Engineer: What is the target?

Analyst: It is a bacterial phosphocarrier protein of the HPr family. The site is a mostly helical patch that mixes hydrophobic and positively charged side chains.

Engineer: The target sequence is MQTITYKITDPRGIHARPAGQLVKLISGYKSSCKMGKADQLIDGKRLLLVMKLAIQQGEEMVLQFDGPDEVEAAEAAKQFLQANL

The starting binder is this nanobody: EVQLVESGGGLVEAGGSLRLSCVASGLILELVDVAWFRQVPGQEREFVSHINWRLGTTYYADSVKGRFTISRDNAKNAMYLQMNELKPDDTAVYYCAAVEPDVKNPGVPSDDNFWGQGTQVTVSS

Co-folded model of the target and the binder:
């Protein structure tokens, strides 16, 4: 299991285009993904659930990857978040 | 914040036509399945039409096939329902919905969907 914690820097928080791109990226990996605030994680391959998380600028998001390509998935997600959110 | 806003409803005589529009903000319709549902008071929301996000394949309820056409304009972040040969039985509030891509039963109403506020369509004889 790989776990990432990332503090959102975009003033709009998690929003439409980056959320869609993130979910598409994650969905290309075999590993399962859970994401959200630490006390409430949802399936990170479900775009509409991700949009409902409503994570704002300055809040931390947790991502958990579990599977055969979890290391690659986690690294790709981390780079995406740093570049886009 | 995600919003879906329907427009184009109204009163029309039987045999007439209407074109419904749904414009999205906070969500990119090209990345999700999109659907129209309708509801008569006291009844459950009924599936009308659906576009698959990846392939753009369209689906229709039997009661509207051949009369209604769903379409999507990705540049305007909008979808449409062209309704021809309208019948009094088509009277309902019409809702646009953003539906989770790859969901098994996109024609079943779900609280996980994003929904518009609805637009009234009334077909008189």
């Amino acid at each position: 299991m790989q776990t990432i914690t990332y503090k959102i820097t975009d003033p709009r928080g998690i929003h439409a285009r980056p959320a869609g791109q993130l979910v598409k990226l994650i969905s290309g990996y075999k590993s399962s993904c859970k994401m959200g605030k630490a006390d409430q994680l949802i399936d990170g391959k479900r775009l509409l659930l991700v949009m409902k998380l409503a994570i704002q600028q300055g809040e931390e998001m947790v991502l958990q990857f579990d599977g055969p390509d979890e290391v690659e998935a986690a690294e790709a997600a981390k780079q995406f978040l740093q570049a886009n959110l | 914040e995600v919003q879906l806003v329907e427009s184009g409803g109204g009163l029309v005589e039987a045999g007439g036509s209407l074109r419904l529009s749904c414009v999205a903000s906070g969500l990119i319709l090209e990345l999700v399945d999109v659907a129209w549902f309708r509801q008569v008071p006291g009844q459950e929301r009924e599936f009308v039409s659906h576009i698959n996000w990846r392939l753009g394949t369209t689906y229709y309820a039997d009661s509207v096939k051949g009369r209604f056409t769903i379409s999507r304009d990705n540049a305007k972040n909008a979808m449409y329902l062209q309704m021809n040969e309208l019948k009094p039985d088509d009277t309902a509030v019409y809702y646009c919905a953003a539906v989770e891509p790859d969901v098994k039963n996109p024609g079943v109403p779900s609280d996980d969907n994003f929904w518009g506020q609805g637009t009234q369509v009334t077909v008189s004889s």

Analyst: Numbering runs sequentially along each chain, without an antibody scheme. All structures and outcomes here come from prediction, so real binding may differ.

Engineer: With the starting nanobody as the baseline, what does E100W+D112Q do?

Analyst: Computed binding goes down. Two acids in the binder's CDR3 give way to a bulky aromatic and a neutral amide. Neither baseline nor mutant has a reliable pose, so contacts cannot explain it.

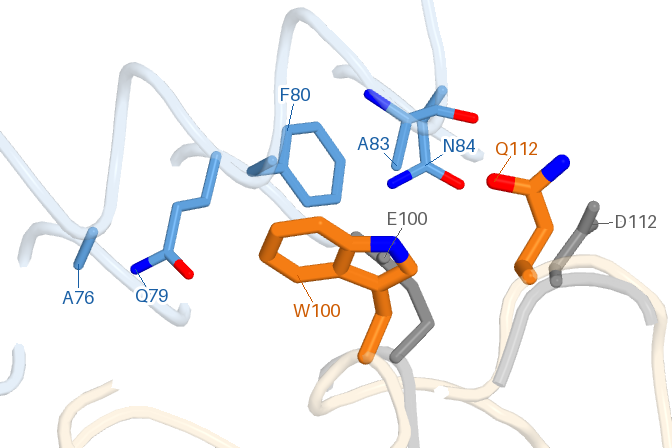
E100W+D112Q near target Gln79, Phe80 and Asn84, with the old binder overlaid on the new pose, old side chains gray, new ones orange and target residues blue. Only one of the repeated predictions is pictured each time, with dashes for its possible hydrogen bonds; the text goes by what most predictions agree on, which may be fewer bonds.

Engineer: And A98G+E100D+D112G?

Analyst: It is predicted to be deleterious. The acid at binder position 100 shortens, and two glycines may loosen CDR3, but the pose remains uncertain.

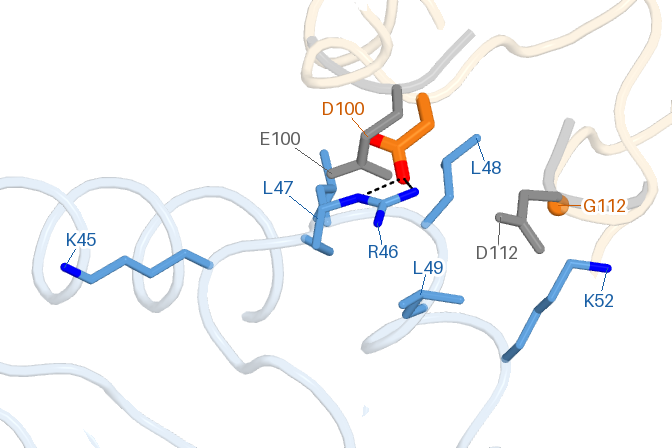
E100D and D112G with target Arg46, Leu48 and Lys52.

Engineer: What about E100D+F114L?

Analyst: Computed binding drops. The shorter acid now accompanies the loss of an aromatic ring at the end of CDR3, again without a dependable pose to interpret.

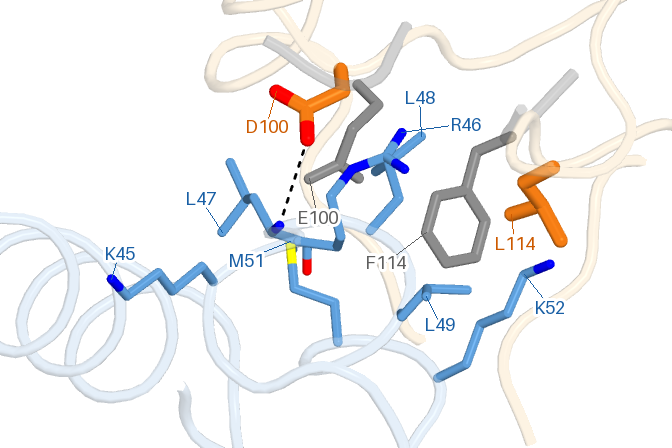
E100D+F114L with target Arg46, Leu48 and Met51.

Engineer: How does L31R+D111G+D112G fare?

Analyst: The prediction is deleterious. Adding arginine to CDR1 and removing two CDR3 acids makes the binder more positive, which may suit a basic site poorly, though no clear pose supports that.

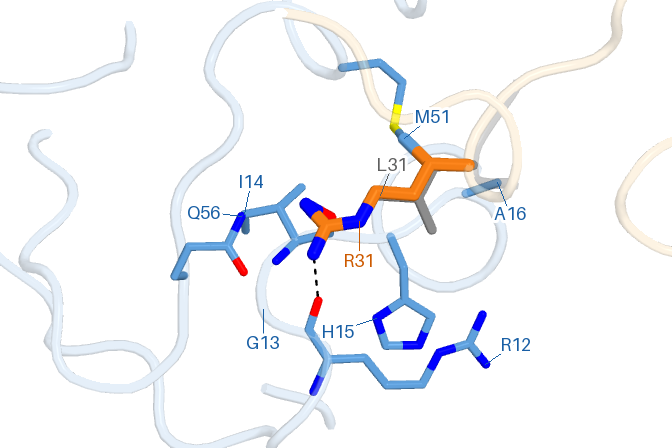
L31R near target His15, Ala16 and Met51, with the old binder overlaid on the new pose.

Engineer: What happens with I28L+L31F+E100D?

Analyst: Computed binding goes up, and a confident pose appears. In CDR1, Leu28 rests against target Ala16 and Arg17, while Phe31 covers target Gly20, whose lack of a side chain plausibly leaves room for a ring. In CDR3, Asp100 lies against target Arg46 and Leu48, forming a salt bridge with the arginine.

E100D also appears in two losing mutants, so it does not guarantee a gain. All three substitutions enter the baseline together.

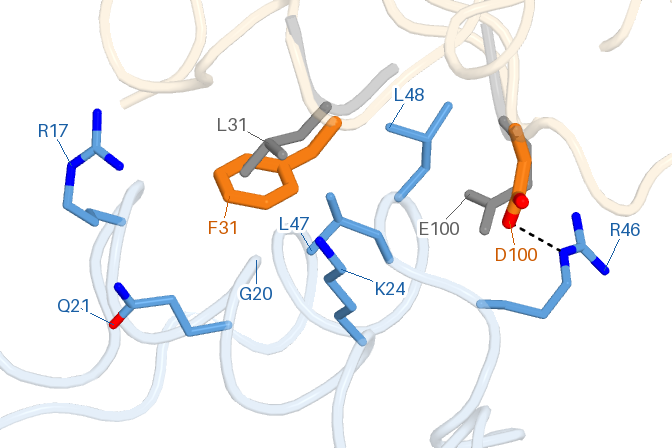
E100D and L31F with target Gly20, Gln21, Arg46 and Leu48.

Engineer: From there, what does D102Q+F114W do?

Analyst: It is predicted to be deleterious, and the pose becomes uncertain. Binder Asp102 only grazes target Lys45, whereas Phe114 sits against target Leu48, Met51 and Lys52. Tryptophan may be too large there, although the lost charge could also matter.

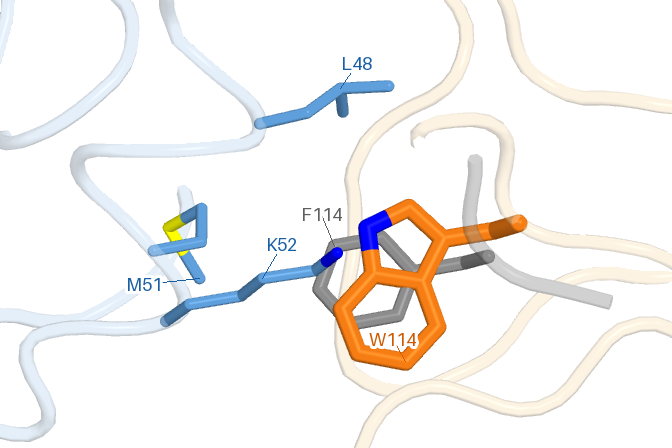
F114W with target Leu48, Met51 and Lys52.

Engineer: And V103D+D111P?

Analyst: Computed binding falls, with no reliable pose. Binder Val103 brushes target Arg46, and the backbone of Asp111 hydrogen-bonds to target Lys52. Proline might distort that stretch, outweighing any attraction between the new acid and the arginine.

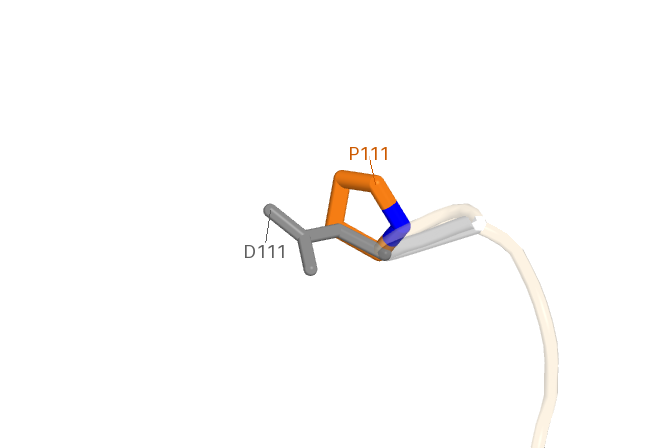
D111P, with no target residue close enough to draw.

Engineer: What about G26L+A98M+F114W?

Analyst: The model finds it deleterious and cannot place the binder confidently. Binder Gly26 just reaches target Ala16 and Met51, and Ala98 just reaches target Leu48. Enlarging both, along with Phe114, may crowd the interface.

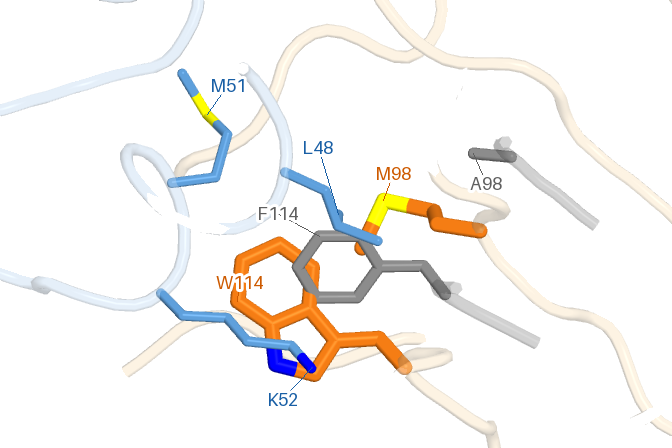
F114W and A98M with target Leu48, Met51 and Lys52.

Engineer: How does D100Q+D112P come out?

Analyst: Computed binding goes down, and the pose is no longer clear. Both binder aspartates form salt bridges with target Arg46, and the backbone of Asp112 also hydrogen-bonds to target Lys52. Neither replacement is charged, so the arginine loses both partners, a likely cause.

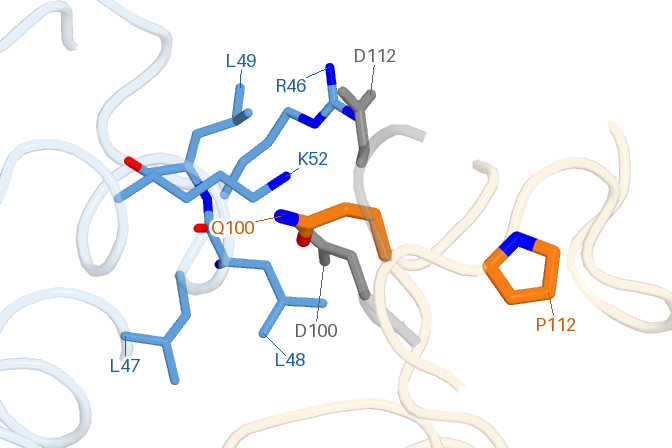
D100Q+D112P with target Arg46, Leu48 and Lys52.

Engineer: And G26V+F114N?

Analyst: It is predicted to be strongly deleterious, leaving no trustworthy pose. Valine adds a branched side chain where binder Gly26 skims the target. Asparagine is short and polar, probably a poor stand-in for Phe114 against target Leu48 and Met51.

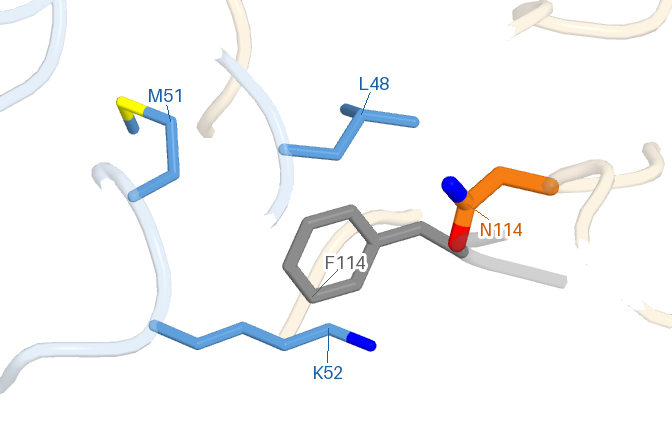
F114N with target Leu48, Met51 and Lys52.

Engineer: What does L28F+D112S do?

Analyst: Computed binding drops sharply, and the pose becomes unreliable. A ring may not fit where binder Leu28 meets target Ala16 and Arg17, and serine cannot keep Asp112's salt bridge with target Arg46.

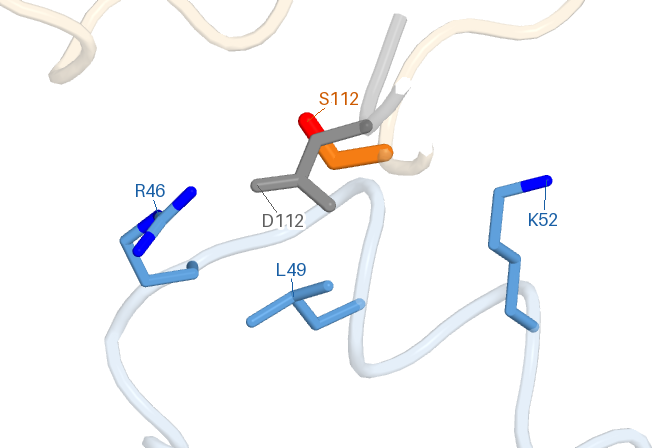
D112S with target Arg46, Leu49 and Lys52.

Engineer: What about D112T+F114Y?

Analyst: The prediction is strongly deleterious, without a confident pose. Threonine removes the charge paired with target Arg46, while tyrosine adds a hydroxyl to the ring beside target Leu48 and Met51. The lost salt bridge is a recurring suspect, but it is never removed alone.

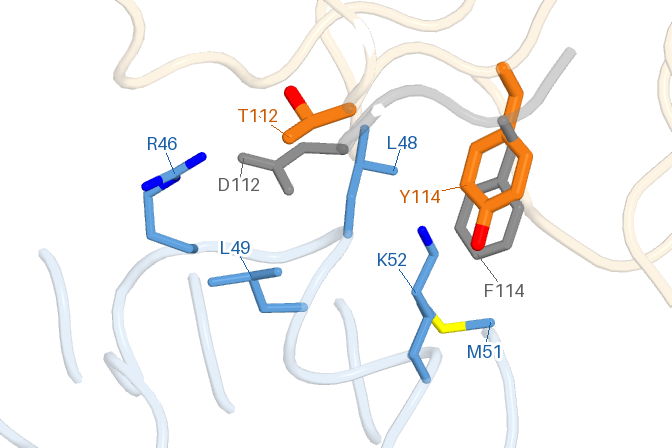
D112T+F114Y with target Arg46, Leu48, Met51 and Lys52.

Engineer: How does W53Q+P101V fare?

Analyst: Computed binding goes up greatly, and this mutant becomes the baseline. Neither binder position, 53 in CDR2 or 101 in CDR3, touches the target consistently before or after, so their contacts offer no explanation. Replacing proline might let the neighbouring Asp100 settle better, but that is conjecture, and the glutamine could matter as much.

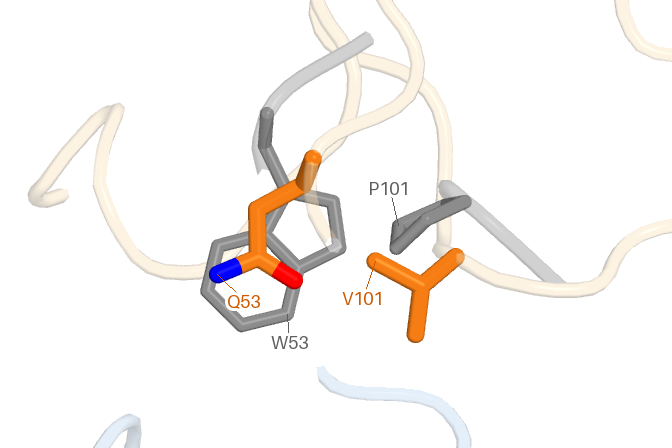
W53Q+P101V, with no target residue near enough to draw.

Engineer: And L28E+F31Y?

Analyst: It is predicted to be highly deleterious. Binder Glu28 keeps leucine's contacts with target Ala16 and Arg17 and adds a salt bridge to the arginine. Tyr31 lies over target Gly20, Gln21 and Lys24, as Phe31 does, and binder Val32 gains contact with target Leu47.

Those gains do not explain the loss. Perhaps partly burying a carboxylate or hydroxyl costs more than the new contacts return.

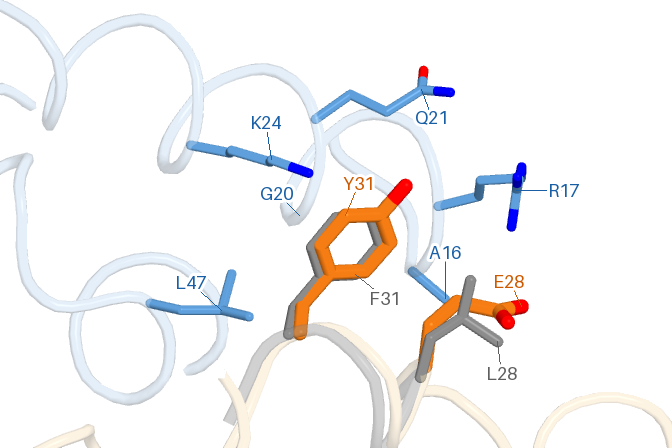
L28E+F31Y with target Ala16, Arg17, Gly20, Gln21 and Lys24.

Engineer: What happens with D100R+V103T?

Analyst: Computed binding falls steeply, and the pose turns uncertain. In the baseline, binder Asp100 pairs with target Arg46 and hydrogen-bonds to the backbone of target Leu47 and Leu48. Arginine would face a like charge and could not accept those hydrogen bonds. That seems the likelier cause, since binder Val103 makes only glancing contact with Arg46.

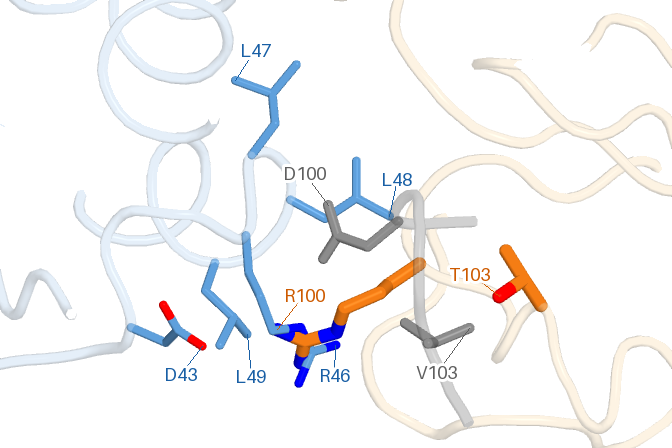
D100R+V103T near target Arg46, Leu47 and Leu48, with the mutant overlaid on the baseline's pose.

Engineer: What about V99I+F114K?

Analyst: It is predicted to be beneficial and becomes the baseline. Binder Ile99 grazes target Leu48, just as valine does. Lys114 still leans on Leu48, presumably through its hydrocarbon stem, but gives up phenylalanine's contacts with target Met51 and Lys52. The backbone hydrogen bonds from binder Asp111 and Asp112 to Lys52 disappear too.

Contacts do not account for this gain, and neither substitution can take sole credit. It does show that position 114 need not be aromatic in this setting.

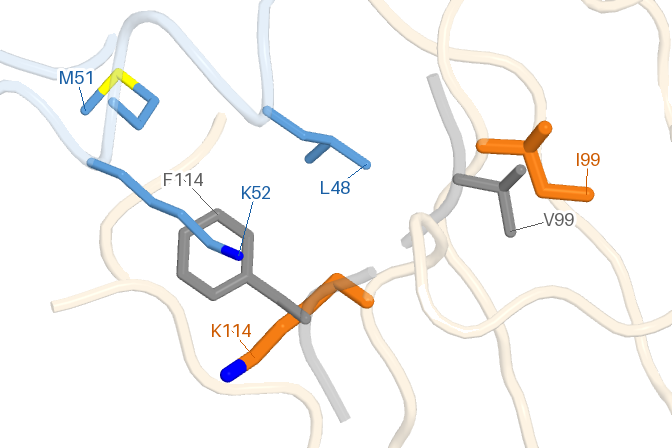
V99I+F114K with target Leu48, Met51 and Lys52.

Engineer: And L28I+F31N?

Analyst: Computed binding goes far down, with no dependable pose. Isoleucine restores the starting residue and branches closer to the backbone, which may fit target Ala16 and Arg17 less well. Asparagine probably cannot cover target Gly20, Gln21 and Lys24 as the ring does.

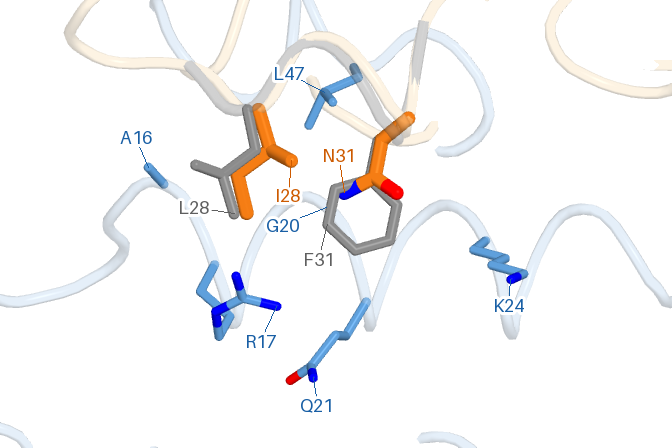
L28I+F31N near target Ala16, Arg17, Gly20 and Lys24, with the mutant overlaid on the baseline's pose.

Engineer: Which design is best overall?

Analyst: The one carrying I28L+L31F+W53Q+V99I+E100D+P101V+F114K. Its predicted binding is far better than the starting nanobody's, and its interface is modelled with confidence.

Its sequence is EVQLVESGGGLVEAGGSLRLSCVASGLLLEFVDVAWFRQVPGQEREFVSHINQRLGTTYYADSVKGRFTISRDNAKNAMYLQMNELKPDDTAVYYCAAIDVDVKNPGVPSDDNKWGQGTQVTVSS

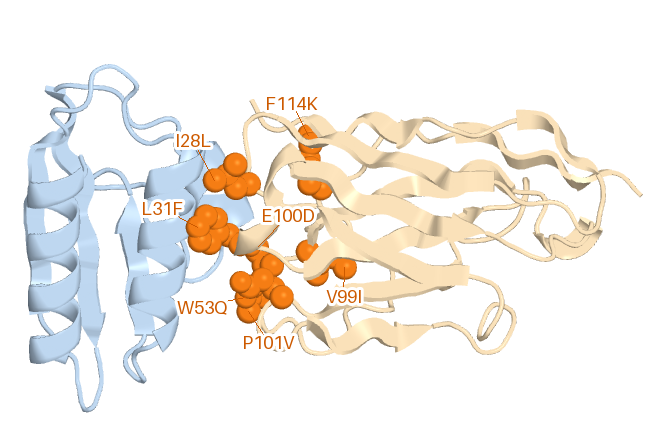
The whole final complex, with the target pale blue, the binder pale orange and side chains that differ from the start as orange spheres.

Engineer: So what does this target want from a binder?

Analyst: The predictions favor hydrophobic packing flanked by acids that meet the target's arginines. In CDR1, that means Leu28 against target Ala16 and Arg17, Phe31 across target Gly20, Gln21 and Lys24, Leu27 on target Leu47 and Leu48, and Glu30 paired with Arg17. Framework Val2 covers target Met51.

In CDR3, they favor Asp100 and Asp112 both pairing with target Arg46, with Asp100 also hydrogen-bonding to the backbone of target Leu47 and Leu48. Lysine at binder position 114 can supply the packing on Leu48, alongside Ile99. Gln53 and Val101 are worth keeping as a pair despite lacking steady contacts.

The predictions disfavor removing either aspartate's charge, putting polar side chains at binder positions 28 and 31, and adding bulk at 26 or a larger ring at 114. Because every mutant combines substitutions, these preferences for individual positions remain inferences.